The binder covers a largely helical face of an ATP-cone domain-containing protein from the Microgenomates group. Small and hydrophobic side chains lie along these helices, with lysines, arginines and a few acidic residues among them and in the neighboring loops.

Target sequence: MDLQVQKKDGTLQPFDRSKISAGVMRSGAGIEEAENVTGQVETWAQGAAQNGVVGATELRAKVLEVLKTVNPTAGTAFESYQKPVVEPVEPESQPQV

Starting nanobody (VHH): DVQLVESGGGLVQPGGSLRLSCAASGRTSSLISMGWFRQAPGKEREFIGAIFLSSGSPYYAVSEKGRFTISRDNSKNTLYLQMNSLRPEDTAVYYCAAEGKDSYESGDIWFDYWGQGTLVTVSS

Residues are numbered sequentially along each chain, not by an antibody scheme. All structures and effects here come from computation, and none from experiment. Each candidate mutates the incumbent, the best binder so far, and is compared with it.

## Position 109

What does I to V at position 109, in CDR3, do?

Prediction: Binding is essentially unchanged. Isoleucine rests against target R60, while the shorter valine meets target L59, so either branched side chain seems to fit. The starting design remains the incumbent.

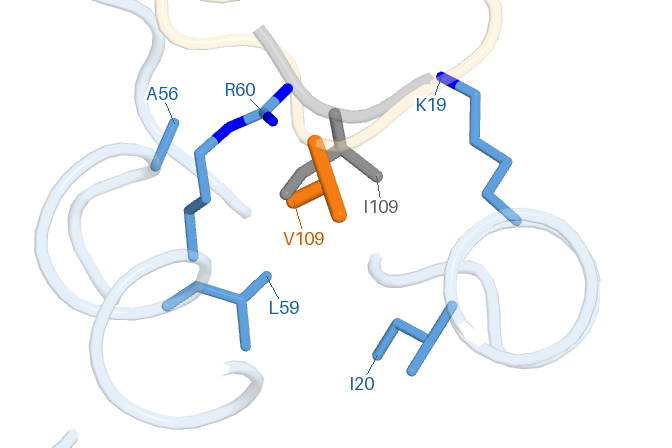
I to V at position 109 near target L59 and R60, with the old side chain gray, the new one orange and target residues blue. Each close-up shows one of several predicted models, with close polar atoms joined by dashes; some don't hold up in repeat predictions, and the text doesn't count them.

## Position 59

How does Y to R at position 59, in CDR2, fare?

Prediction: The candidate scores level with the incumbent and is set aside. Arginine keeps tyrosine's contact with target M25 and trades target R26 for G28. Its long hydrocarbon stem may stand in for the ring.

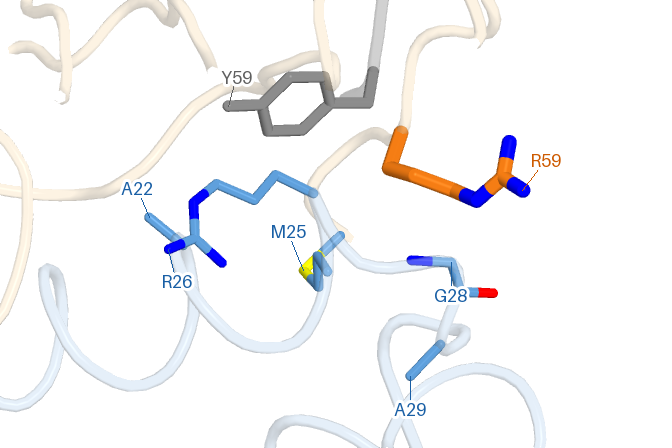
Y to R at position 59, with target M25, R26 and G28.

## Positions 107, 108 and 109

What about G to M at position 107, D to Y at 108 and I to V at 109?

Prediction: Binding is greatly reduced. The candidate cannot be placed reliably on the target. Since valine alone is tolerated, suspicion falls on the added bulk at 107 or the loss of D108's salt bridge to target K7.

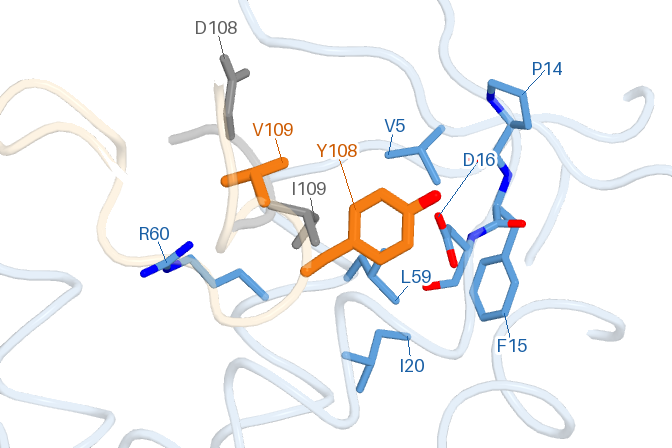
D to Y at position 108 and I to V at 109, overlaid on the incumbent's pose near target I20, L59 and R60.

## Positions 52, 59 and 107

What follows from F to N at position 52, Y to V at 59 and G to F at 107?

Prediction: The candidate scores below the incumbent. It gives up two rings that lie against target R26 and enlarges a glycine that grazes target K8, A56 and R60. Its pose is uncertain, and no single mutation can be blamed.

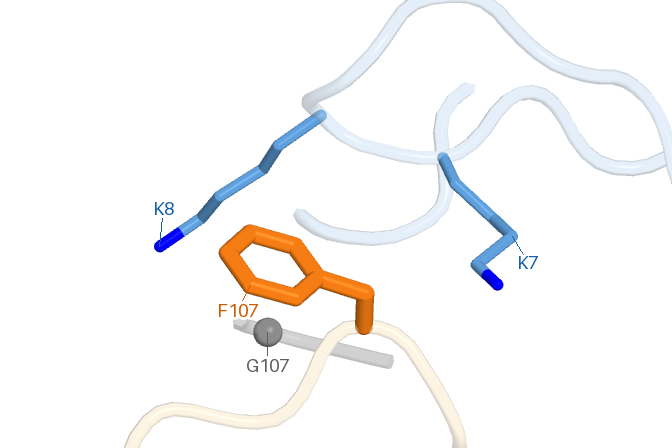
G to F at position 107, overlaid on the incumbent's pose beside target K7 and K8.

## Positions 32, 104 and 110

How do I to Q at position 32, Y to L at 104 and W to R at 110 combine?

Prediction: The modelled interface deteriorates sharply, leaving no dependable pose. The original residues touch target R26 and P88 (from 32), Y81 (from 104), and K19, I20, G23 and F78 (from 110). Arginine plausibly suits that last, largely nonpolar patch poorly, though its effect is not isolated.

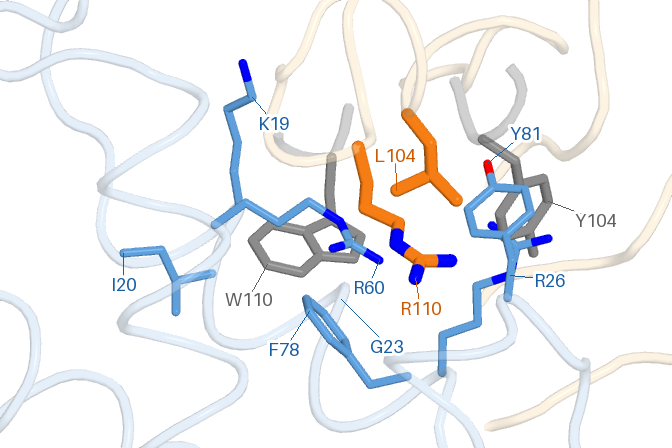
W to R at position 110 and Y to L at 104, with target K19, I20, F78 and Y81.

## Positions 33, 104 and 107

What happens with S to D at position 33, Y to L at 104 and G to Y at 107?

Prediction: Together they are expected to impair binding. Binder S33 and G107 only brush the target, and may have little room for charge or bulk. The new contacts are too uncertain to tell.

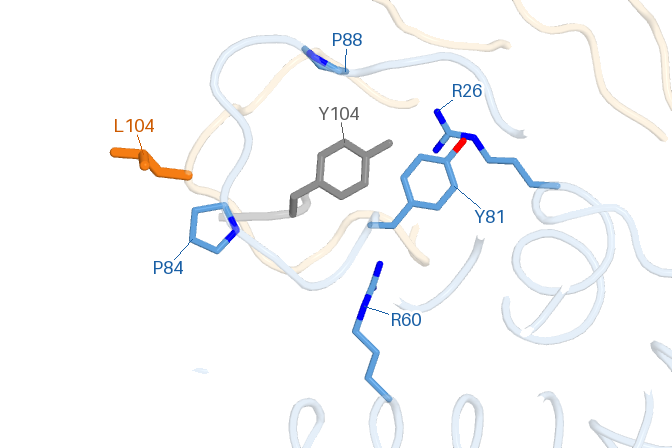
Y to L at position 104, overlaid on the incumbent's pose near target R60 and Y81.

## Positions 59, 108 and 111

Where do Y to I at position 59, D to A at 108 and F to N at 111 lead?

Prediction: This candidate scores far below the incumbent and finds no clear placement. It removes the acid paired with target K7 and the rings covering target A22, M25 and R26. Any of these losses could contribute.

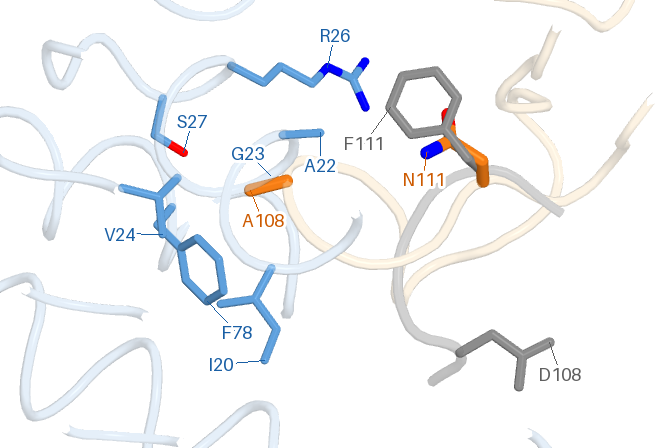
D to A at position 108 and F to N at 111, overlaid on the incumbent's pose with target A22, G23 and R26.

## Position 104

What is the effect of Y to D at position 104?

Prediction: Binding holds about steady, and the incumbent stays. Tyrosine's contact with target Y81 gives way to a salt bridge with target K8 and contact with K83. The pose shifts and binder F111 leaves target A22, so gains and losses may cancel.

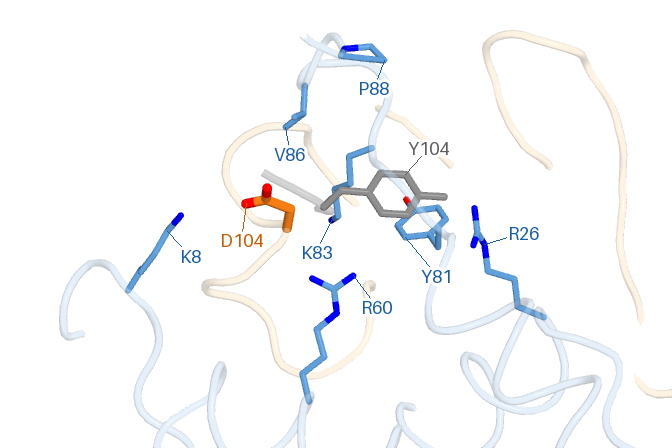
Y to D at position 104, with target K8, Y81 and K83.

## Position 52

How does CDR2 take F to R at position 52?

Prediction: The modelled interface improves, making this the new incumbent. Phenylalanine lies against target R26 and E90, whereas arginine hydrogen-bonds to the backbone of R26. A backbone carbonyl can accept a hydrogen bond whatever its side chain's charge, which may explain why one arginine works beside another.

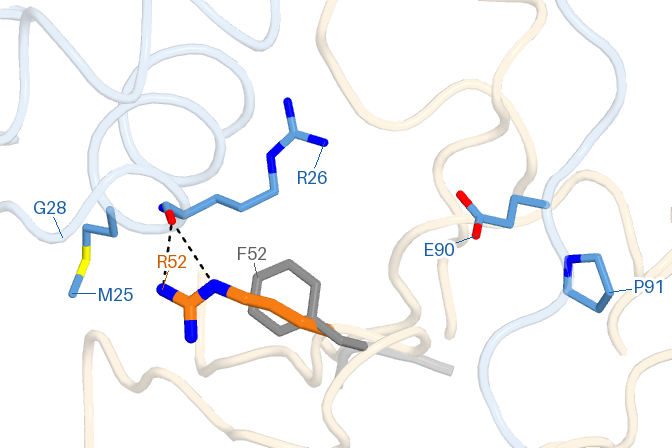
F to R at position 52, with target M25, R26 and E90.

## Position 111

Does F to Y at position 111 matter?

Prediction: Binding is about the same, so phenylalanine stays. Both rings cover target A22, and the added hydroxyl finds no evident partner.

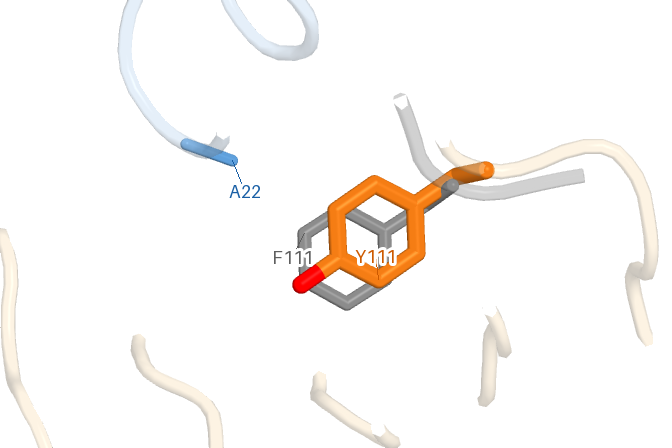
F to Y at position 111, beside target A22.

## Position 53

What comes of L to K at position 53?

Prediction: Binding is reduced, and leucine is kept. Neither side chain touches the target consistently, so the contacts do not explain the drop.

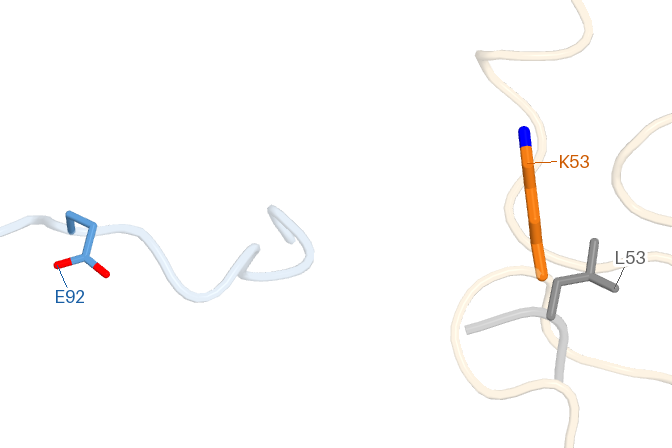
L to K at position 53, with target E92.

## Position 33

How about S to R at position 33, in CDR1?

Prediction: The mutation is expected to impair binding. Serine only skims target R26, while arginine presses against it, bringing like charges together. The pose shifts, costing binder R52 its hydrogen bond and binder F111 its contact with target A22. Repulsion and crowding are both plausible causes.

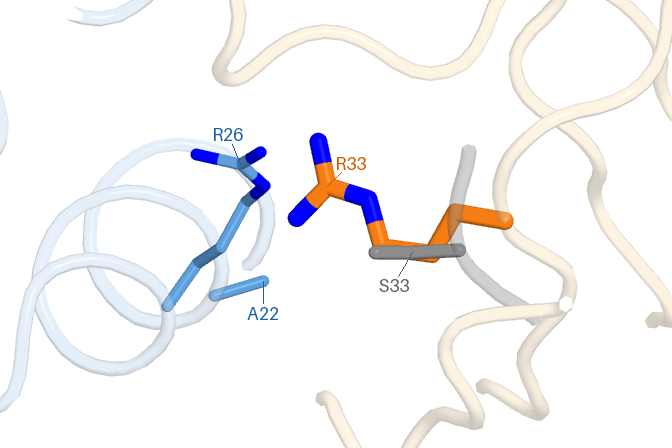
S to R at position 33, with target A22 and R26.

## Positions 104, 106 and 110

What do Y to L at position 104, S to D at 106 and W to F at 110 do together?

Prediction: Binding is improved, and all three are carried forward. Position 104 moves from target Y81 and Q82 to R60, and position 106 loses a backbone hydrogen bond with target K8. F110 keeps target K19 and G23, exchanges I20 for R60 and F78, and adds a backbone hydrogen bond to K19. Binder F37 also reaches K19. The smaller ring may seat more comfortably, but the credit belongs to the set.

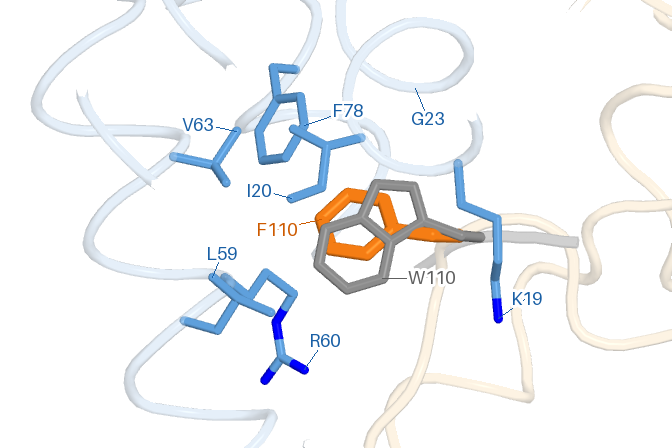
W to F at position 110, with target K19, G23, R60 and F78.

## Position 107

What changes with G to A at position 107?

Prediction: The candidate roughly ties with the incumbent, which keeps its glycine. Alanine still only grazes target K8 and A56, and binder E99 no longer packs against target R26. A methyl group appears tolerable but adds nothing.

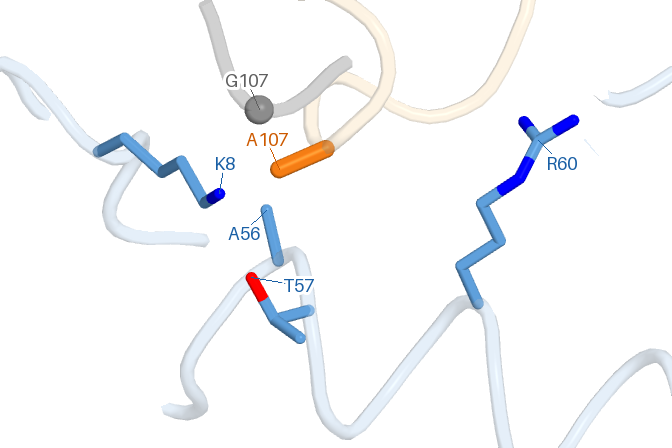
G to A at position 107, with target K8, A56 and R60.

## Position 108

How does D to W at position 108 compare?

Prediction: The modelled interface deteriorates. In the incumbent, aspartate touches target K7 and forms a salt bridge with K19. Tryptophan instead reaches target R60, V63 and F78 as the pose shifts. Even with binder D112 now pairing with target K7, the new packing apparently cannot replace the original arrangement.

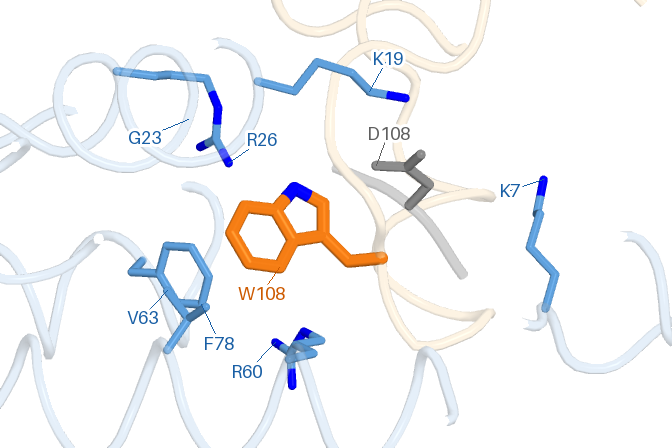
D to W at position 108, with target K7, K19, V63 and F78.

## Positions 29, 104 and 106

What results from S to F at position 29, L to G at 104 and D to N at 106?

Prediction: Binding is effectively unchanged, and none is adopted. Position 29 has no lasting target contact, and 106 stays on the fringe of target K7 and K8. Glycine gives up leucine's packing against target R60, suggesting that this contact is dispensable.

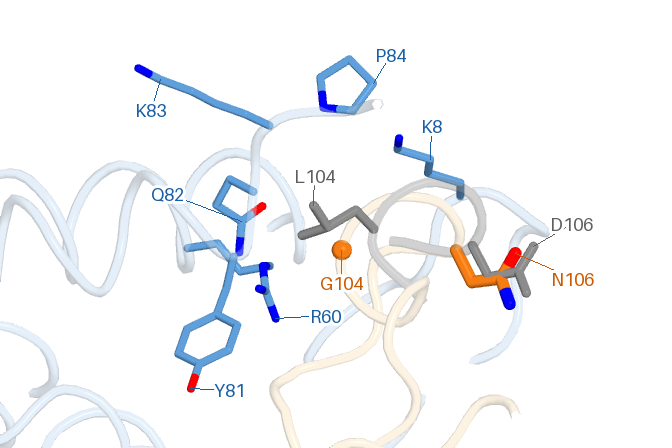
L to G at position 104 and D to N at 106, with target K8, R60 and Y81.

## Position 100

What does G to S at position 100 do?

Prediction: The candidate scores above the incumbent and replaces it. Neither residue makes steady contact with the target, but binder E105 now meets target P84. Serine is less flexible than glycine and may act indirectly by shaping CDR3.

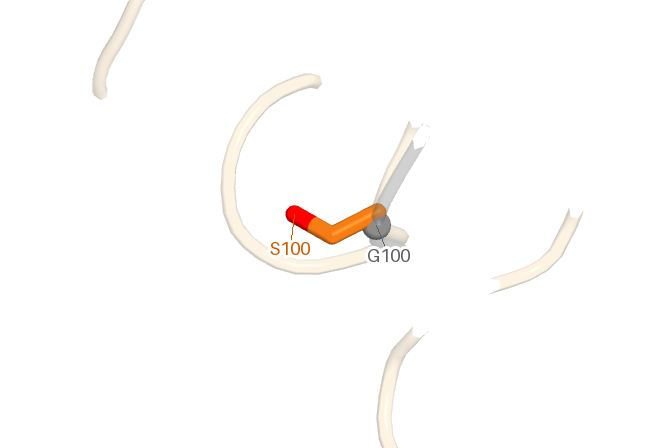
G to S at position 100, with no target residue close enough to draw.

## What the target wants

The best design overall: DVQLVESGGGLVQPGGSLRLSCAASGRTSSLISMGWFRQAPGKEREFIGAIRLSSGSPYYAVSEKGRFTISRDNSKNTLYLQMNSLRPEDTAVYYCAAESKDSLEDGDIFFDYWGQGTLVTVSS

It carries F to R at position 52, G to S at 100, Y to L at 104, S to D at 106 and W to F at 110. It scores far above the start, and its interface is predicted with moderate confidence.

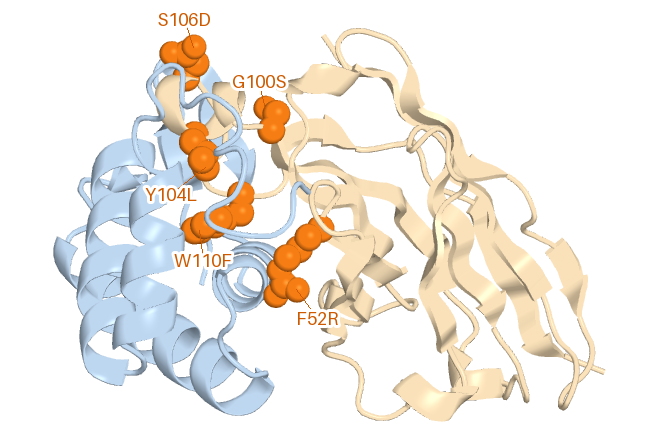
The final complex, with the target pale blue, the binder pale orange and the mutated side chains as orange spheres.

The predictions favor aromatic cover for the target's helices. Binder F110 sits against target K19, I20, G23, V63 and F78, while either F or Y at 111 covers target A22. Framework residues F37, F47 and W114, which are not varied here, extend that surface.

Around this core, the models favor complementary polar groups: an acid at binder 108 near target K7 and K19, and arginine at 52 bonding to the backbone of target M25 and R26. Binder E44, R45 and E99 pair with target R17, D16 and R26, respectively. Serine is preferred to glycine at binder 100, while positions 59, 104 and 109 allow some variation.

The predictions argue against arginine at binder 33, lysine at 53 and tryptophan at 108. More tentatively, since they appear only in combinations, large residues at 107, arginine at 110 and loss of the ring at 111 are also best avoided.